# Fitting a nanobody to a Streptomyces peptidase inhibitor

A tryptophan sat on a loop of the target, just beyond the end of a strand, its broad ring close to other aromatic side chains. It marked the site approached by a 113-residue nanobody on a Streptomyces protein of peptidase inhibitor family I36. The target sequence may represent just one domain.

Target: MTRRGKQGAKSWPRHRRNPRFTATKATPGLQLSCRYGYLCMDVRGTVFNYYTCGLWTVSNWWGTGPWINNQTKGTVARFYRQSGNELWRSTAYSSGTADWAPVYSLRPC

Starting nanobody: DVQLVESGGGLVQPGGSLRLSCAASESILDRAMMAWYRQGPGEQRELVAVIAPNGVMLYADSVKGRFTISRDNAKNMVYLLMSNLRPEDTAVYYCNRDYDSPWGQGTQVTVSS

The two are predicted to dock like this:
């Protein structure tokens, strides 16, 4: 593999084949789409797409919206209430709708 | 092309506070997902906080309860209010639009006793 230049300010454009996290605007009237390997949630028109693990705290999440767990088969996403107790979970592959108001944190895989 | 300029970093003692600012060159922040990332020494850049146009927000667990992302659309500014800072928060902080805008130079935050 040829060495890339170590020149400071100049860099090649970032290629994002499987970005670990994106937040995108939902298209009204279109069904939620979720790439393989991702956990996807539509919260009042913002679609959060996770291709990573970890615990994430959410704020100002409310309204009912669709979700898709398209992570690797058998992978469990967990959703927690303010107390930290688990509210519900999803095992890939699955999808549904959720009321986001009681959700204060979540853990893909 | 939106240009984003980070500022507000500095040296602070543990437990201290800083407010980072992200200035946009265009008035399009009200339609964009805005995010703060950080990169510590020898580490990969990691997501810290997100704010969407409709006000939904998301935080990494490591900063919950200590950091607050906010937006002032009239001034084309995004902020990260950091409180109760810890040495492990030491990093260069970057803002980004829709996670795919060009990275700026960032602003250094150093938390040391």
């Amino acid at each position: 593999m040829t060495r890339r230049g170590k020149q400071g300010a100049k860099s090649w454009p970032r290629h994002r084949r499987n970005p670990r996290f994106t937040a995108t605007k939902a298209t009204p009237g279109l069904q939620l789409s979720c790439r393989y390997g991702y956990l996807c949630m539509d919260v009042r028109g913002t679609v959060f797409n996770y291709y990573t693990c970890g615990l994430w705290t959410v704020s100002n999440w409310w309204g009912t919206g669709p979700w898709i767990n398209n992570q690797t088969k058998g992978t469990v996403a967990r959703f927690y209430r303010q107390s930290g107790n688990e509210l519900w979970r999803s095992t890939a592959y699955s999808s549904g709708t959720a009321d986001w108001a009681p959700v204060y944190s979540l853990r893909p895989c | 092309d939106v240009q984003l300029v980070e500022s507000g970093g500095g040296l602070v003692q543990p437990g201290g506070s800083l407010r980072l600012s992200c200035a946009a060159s265009e008035s399009i922040l009200d339609r964009a997902m805005m995010a703060w990332y950080r990169q510590g020494p020898g580490e990969q850049r990691e997501l810290v906080a997100v704010i969407a146009p409709n006000g939904v927000m998301l935080y990494a667990d490591s900063v919950k309860g200590r950091f607050t992302i906010s937006r002032d659309n009239a001034k084309n500014m995004v902020y990260l209010l950091m409180s109760n800072l810890r040495p492990e928060d030491t990093a260069v902080y970057y803002c980004n639009r829709d996670y795919d805008s060009p990275w700026g130079q960032g602003t250094q935050v150093t938390v040391s006793s």

Residues are numbered sequentially along each chain, not by an antibody scheme. All structures and changes in binding came from computation, with nothing tested at the bench.

That tryptophan was the target's Trp61. At the start, the binder's second complementarity-determining region (CDR2) ran alongside the target's strand from Trp56 to Ser59 and also met target Phe21, Thr46 and Phe48. CDR1, CDR3 and the framework supplied further contacts. Each trial made one or more swaps in the best design so far, called the reference.

## 1. Leucine in place of Met57

The predicted effect of this CDR2 swap, judged against the starting design, was a reduction in binding. Met57 had rested against target Ser59, while its backbone hydrogen-bonded to target Ser59 and Trp61. The variant could not be placed reliably. Leucine keeps the same backbone groups, so its branched side chain may have fitted less easily than flexible methionine.

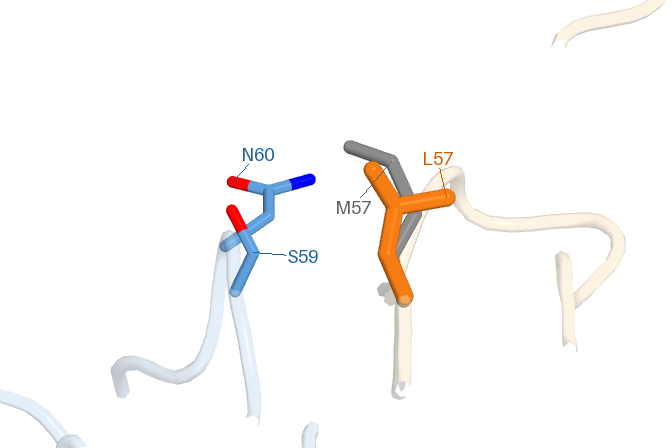
Leucine in place of Met57 near target Ser59 and Asn60, with the old side chain gray, the new one orange and target residues blue. In every panel, a dashed line is a polar contact in that particular model; a bond that most other predictions lack is treated as absent in the text.

## 2. Lysine in place of Met33

Introduced into the reference, lysine loosened predicted binding greatly. Met33, in CDR1, had lain against target Ala23, Thr24 and Thr46, and no dependable arrangement emerged without it. Lysine has a similar reach, but these neighbours offer no negative charge to compensate for burying its positive tip.

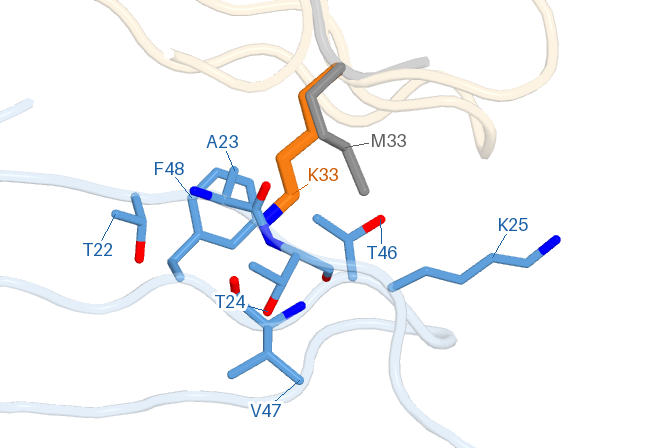
Lysine in place of Met33, overlaid on the reference near target Ala23, Thr24 and Thr46.

## 3. Tyrosine in place of Asn54

With tyrosine at this CDR2 position, predicted affinity fell. Asn54 had hydrogen-bonded to target Thr46 and to the backbone of target Val43 and Arg44. The variant's placement was uncertain. A small amide can donate and accept hydrogen bonds at close quarters, a role that a long aromatic side chain probably could not fill.

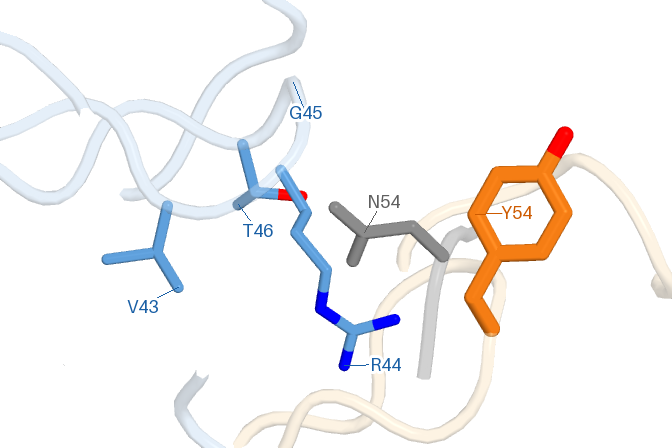
Tyrosine in place of Asn54 beside target Val43, Arg44 and Thr46.

## 4. Lysine in place of Ala52

This variant underperformed the reference by a wide margin in the prediction. The methyl group of Ala52, in CDR2, had touched target Thr46, and the lysine variant found no trustworthy fit. Where so short a side chain already reaches the target, there is probably little room for a long, charged one.

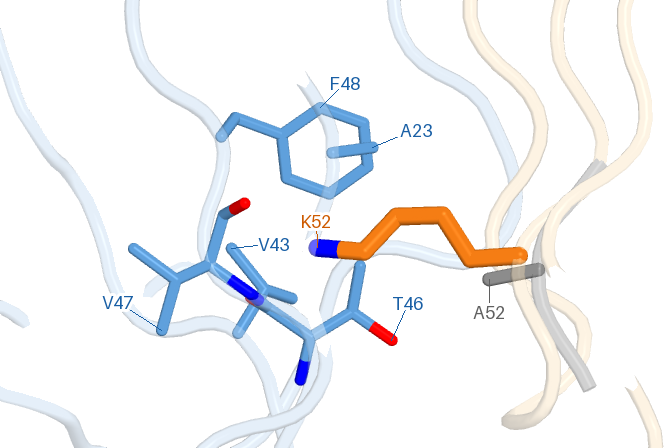
Lysine in place of Ala52, overlaid on the reference near target Val43, Thr46 and Phe48.

## 5. Alanine in place of Leu58

With this swap, the hold on the target was expected to weaken. Leu58, in CDR2, had nestled among target Phe48, Tyr50 and Trp56. The alanine variant had no well-defined placement, but a lone methyl group would plausibly leave this aromatic patch underfilled. The starting design remained the reference.

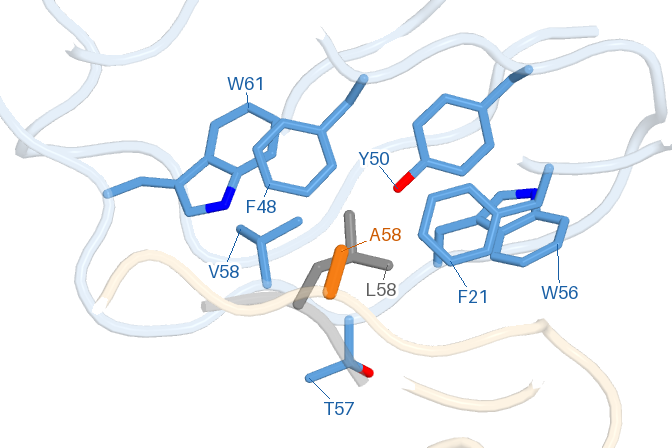
Alanine in place of Leu58 among target Phe48, Tyr50 and Trp56.

## 6. Proline in place of Val56 and valine in place of Leu58

The predicted effect of the pair was a large improvement, and both swaps entered the reference. Val56 had touched target Thr46, Phe48 and Trp61, whereas Pro56 met target Val43, Arg44 and Phe48. Val58 kept leucine's contacts with target Phe48 and Trp56, exchanging Tyr50 for Phe21 and Trp61.

Elsewhere, binder Tyr99 gained a backbone hydrogen bond to target Arg14, binder Asn54 lost its bond to target Val43, and binder Ala60 left target Trp56. Proline may have stiffened CDR2 while valine, which favors strands, seated it among the rings. Their contributions could not be separated.

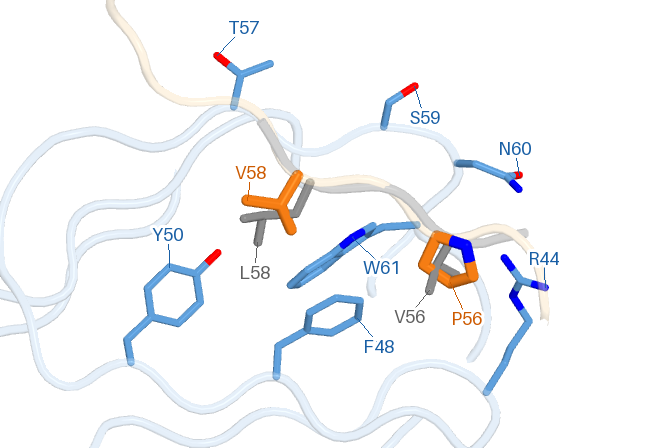
Proline in place of Val56 and valine in place of Leu58 near target Arg44, Phe48, Tyr50 and Trp61.

## 7. Tryptophan in place of Met33

Built into the reference, tryptophan tightened predicted binding and was kept. By this stage Met33 touched only target Ala23. Trp33 spread across target Phe21, Thr22 and Ala23 and hydrogen-bonded to the backbone of Ala23. A broad ring with its own hydrogen-bond donor seemed well suited to this strand, even though binder Tyr99 lost its contacts with target Arg14 and Thr22.

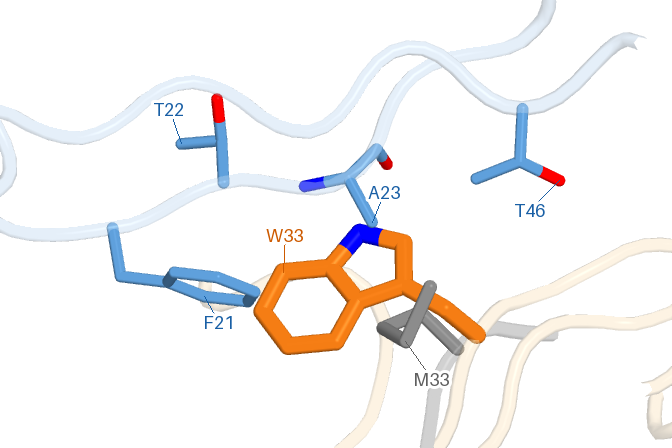
Tryptophan in place of Met33 beside target Phe21, Thr22 and Ala23.

## 8. Leucine in place of Val50

When leucine went into this CDR2 position, predicted affinity fell sharply. Val50 had touched target Phe21, and Leu50 kept that contact while also reaching target Ala23. The contacts alone did not explain the loss. The longer side chain may have crowded a surface already occupied by binder Trp33.

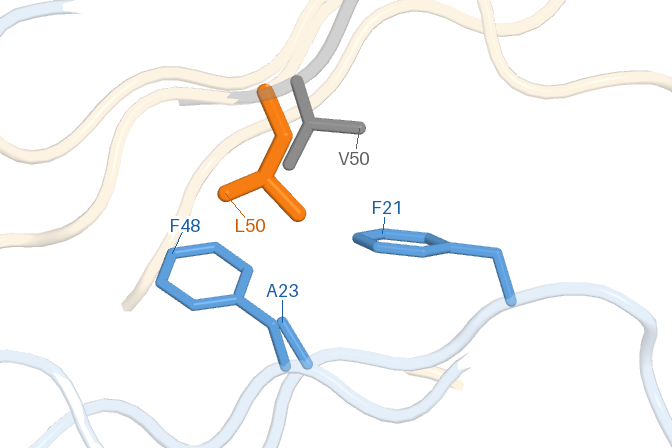
Leucine in place of Val50 near target Phe21, Ala23 and Phe48.

## 9. Alanine in place of Val58 and tryptophan in place of Tyr99

In the prediction, this pair fell far short of the reference. Val58 had sat against target Phe48, Trp56 and Trp61, and Tyr99, in CDR3, against target Pro19. The variant could not be positioned with confidence. Trial 5 made the alanine a reasonable suspect, although the bulkier Trp99 could also have contributed.

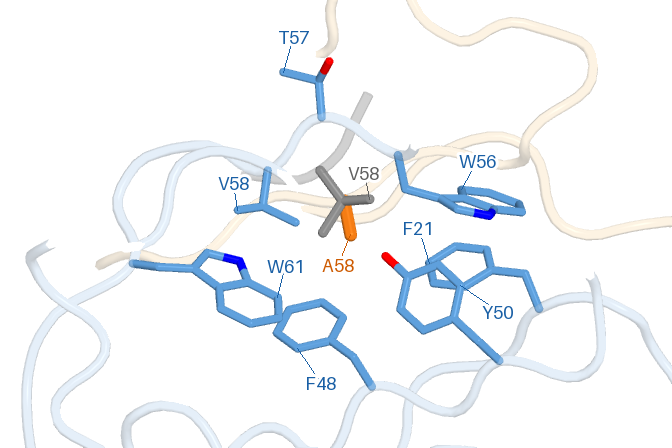
Alanine in place of Val58 among target Phe48, Trp56 and Trp61.

## 10. Tryptophan in place of Gly55

Under this swap, binding was expected to weaken greatly. Gly55, in CDR2, had hydrogen-bonded through its backbone to target Asn60, and no reliable complex emerged with tryptophan. Glycine takes little space and allows backbone angles that other residues resist. Either property could have mattered here.

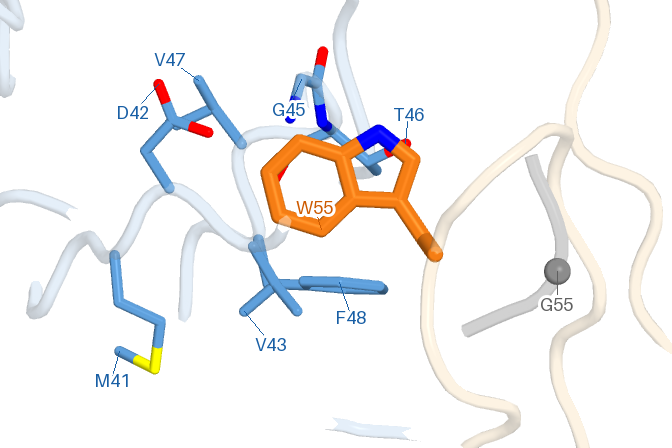
Tryptophan in place of Gly55, overlaid on the reference near target Val43, Gly45 and Thr46.

## 11. Glycine in place of Pro56

The computed effect on binding was a large reduction. The ring of Pro56 had pressed against target Val43, Arg44 and Phe48, while the glycine variant's placement was unresolved. Glycine removes both that nonpolar surface and the restraint on the backbone, so packing and loop shape may have suffered together.

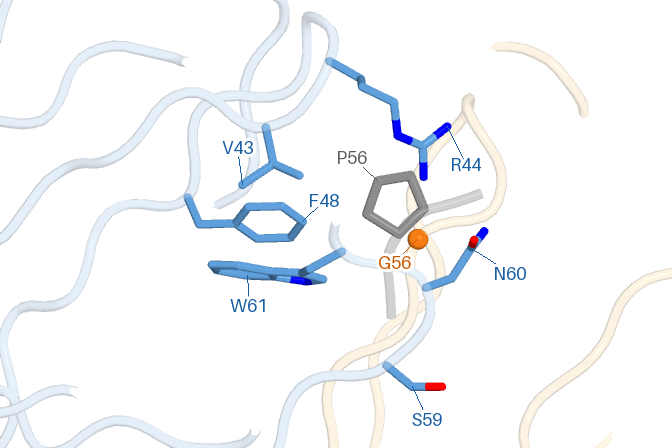
Glycine in place of Pro56, overlaid on the reference near target Val43, Arg44 and Phe48.

## 12. Isoleucine in place of Met57 and alanine in place of Val58

Together, these swaps loosened predicted binding markedly. Ile57 kept all of methionine's contacts with target Ser59 and Trp61. Ala58 touched target Phe21 and Phe48 but lacked valine's contacts with target Trp56 and Trp61.

The binder also moved. Its Val50 and Tyr99 reached target Ala23 and its Lys64 reached target Leu55, but its Trp33, Leu47 and Asn54 lost contacts with target Ala23, Trp56 and Thr46, respectively. An underfilled aromatic patch was again a plausible cause, though isoleucine could not be cleared.

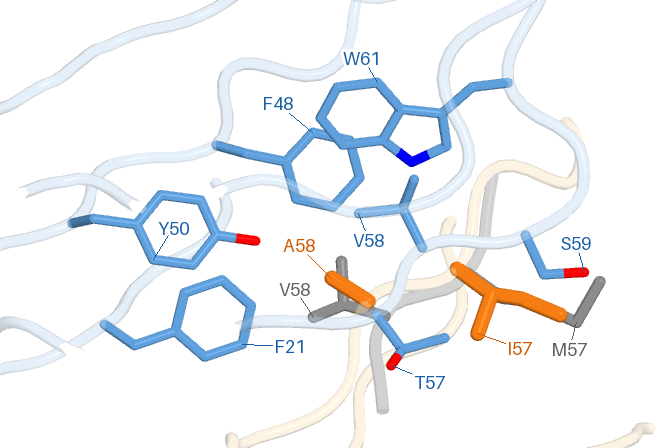
Isoleucine in place of Met57 and alanine in place of Val58 near target Phe21, Phe48, Ser59 and Trp61.

## 13. Phenylalanine in place of Pro56

With phenylalanine in the binder, predicted affinity dropped steeply. No credible arrangement replaced proline's fit against target Val43, Arg44 and Phe48. Since glycine had also fared badly, while valine had been workable at the start, the position seemed to call for a compact nonpolar side chain that restricts the backbone.

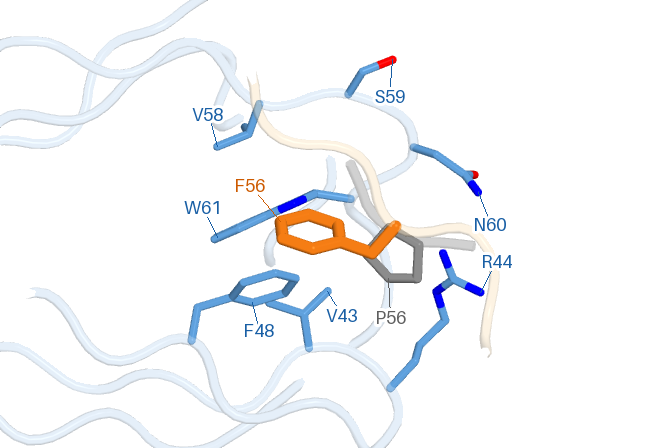
Phenylalanine in place of Pro56, overlaid on the reference near target Val43, Arg44 and Phe48.

## 14. Glutamate in place of Pro53

This variant outperformed the reference in the prediction and replaced it. Pro53, in CDR2, had made no consistent contact with the target, whereas Glu53 formed a salt bridge with target Lys25. The binder shifted, bringing its Ala32 against target Thr24. Pairing opposite charges probably helped, although removing proline may also have let the loop resettle.

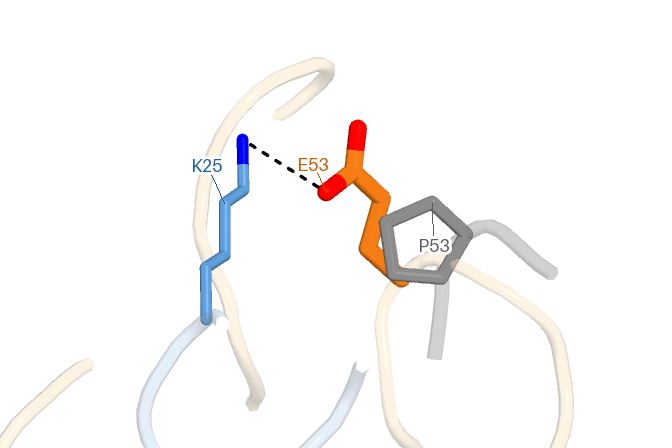
Glutamate in place of Pro53 beside target Lys25.

## 15. Glutamine in place of Tyr99

With this swap, binding was expected to persist about unchanged. Tyr99 now lay against target Arg16 and Pro19 and hydrogen-bonded to the backbone of target Arg17, while Gln99 had no lasting partner. Tyrosine's neighbours had varied from design to design, suggesting that these contacts were worth little. The reference kept Tyr99.

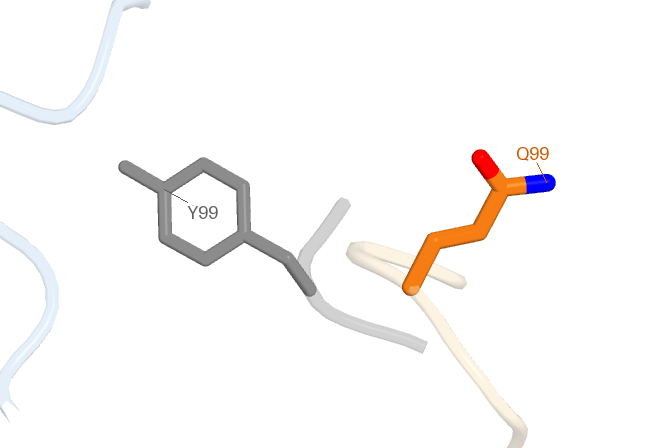
Glutamine in place of Tyr99, with the old binder overlaid on the new complex and no target residue close enough to draw.

## 16. Valine in place of Ala32

The predicted effect of this CDR1 swap was neutral, and it was not kept. Ala32 had touched target Thr24, and Val32 extended that contact to target Ala23 and Lys25. There was apparently room for a slightly larger nonpolar group, but touching more of the target brought no clear benefit.

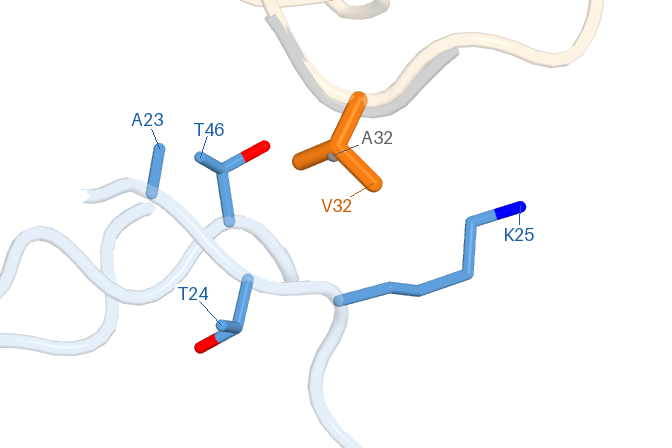
Valine in place of Ala32 beside target Ala23, Thr24 and Lys25.

## 17. Leucine in place of Trp33

Placed in the reference, leucine loosened predicted binding greatly. It still touched target Ala23 but lost tryptophan's hydrogen bond and its contacts with target Phe21 and Thr22.

The binder repositioned, with its Val58 reaching target Phe21 and its Tyr59 meeting target Thr57. Meanwhile, binder Ala32 left target Thr24, binder Ala60 lost a contact it had regained with target Trp56, and binder Asp61 lost its backbone bond to target Leu55. Taken with the methionine and lysine results, this suggested that tryptophan's breadth and hydrogen bond helped steady the whole interface.

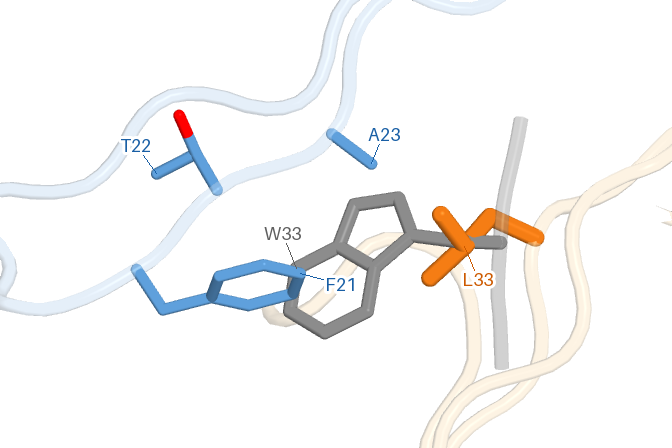
Leucine in place of Trp33 beside target Phe21, Thr22 and Ala23.

## 18. Threonine in place of Arg31 and glycine in place of Tyr99

When these swaps went in, predicted affinity rose, and both were carried forward. Thr31, in CDR1, only grazed target Lys25, as arginine had. Gly99 gave up tyrosine's contacts with target Arg16, Arg17 and Pro19, and binder Ala32 left target Thr24.

The contacts did not account for the gain. Removing a positive charge near target Lys25 may have eased repulsion, or glycine may have relaxed CDR3, but neither swap was tried alone.

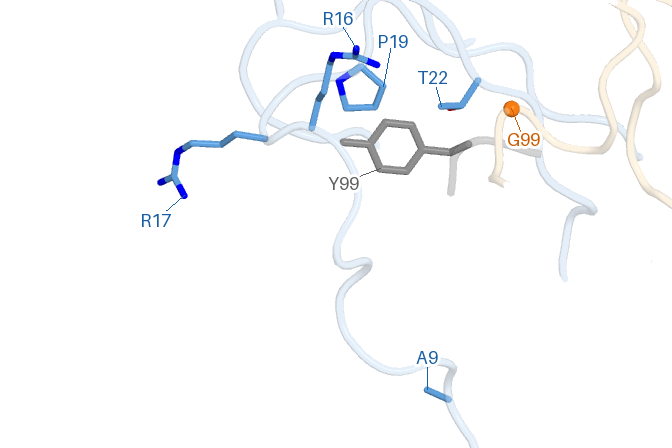
Glycine in place of Tyr99 near target Arg16, Arg17 and Pro19.

## 19. Glutamine in place of Thr31 and arginine in place of Gly55

This pair was predicted to trail the reference by a long way. Thr31 had only brushed target Lys25, while the backbone of Gly55 had bonded to target Asn60. The variant could not be located reliably on the target. Trial 10 suggested that a large side chain at position 55 was the likelier problem, though glutamine's part remained unknown.

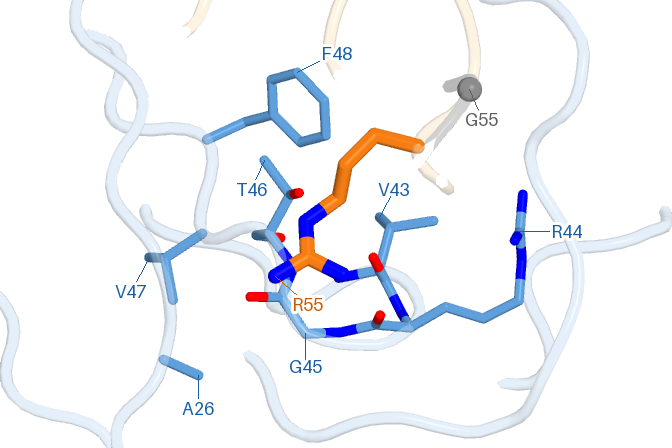
Arginine in place of Gly55, overlaid on the reference near target Val43, Arg44 and Thr46.

## The final design and what the target wants

The best design came from trial 18 and carried Thr31, Trp33, Glu53, Pro56, Val58 and Gly99. Its interface was modelled with confidence, and its predicted binding was far better than that of the start.

Final nanobody: DVQLVESGGGLVQPGGSLRLSCAASESILDTAWMAWYRQGPGEQRELVAVIAENGPMVYADSVKGRFTISRDNAKNMVYLLMSNLRPEDTAVYYCNRDGDSPWGQGTQVTVSS

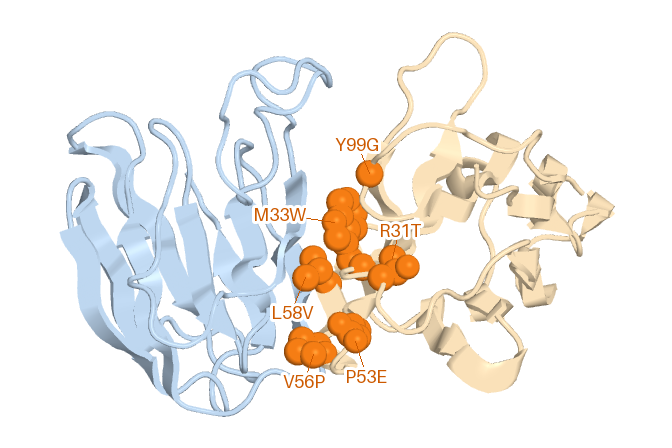
The final complex, with the target pale blue, the binder pale orange and side chains that differ from the start as orange spheres.

The predictions favored an interface carried by CDR2 and Trp33. Tryptophan at binder position 33 covered target Phe21 to Ala23 and bonded to the backbone there. Compact nonpolar residues suited the neighbouring surface: binder Val50 against target Phe21, Ala52 against target Thr46, Pro56 against target Val43, Arg44 and Phe48, and Val58 among target Phe48, Trp56 and Trp61.

For polar contacts, the predictions favored an acid at binder position 53 facing target Lys25, asparagine at 54 for target Arg44 and Thr46, and glycine at 55. Binder Met57, Tyr59 and Asp61 paired their backbones with target Ser59, Thr57 and Leu55, respectively. Positions 32 and 99 appeared more forgiving, and threonine at 31 helped only as far as could be told from a paired swap.

The predictions argued against lysine or leucine at binder position 33, leucine at 50 or 57, bulky side chains at 52 and 54 to 56, glycine at 56 and alanine at 58. Across the site, a close match in size and chemistry appeared to matter more than simply touching more of the target.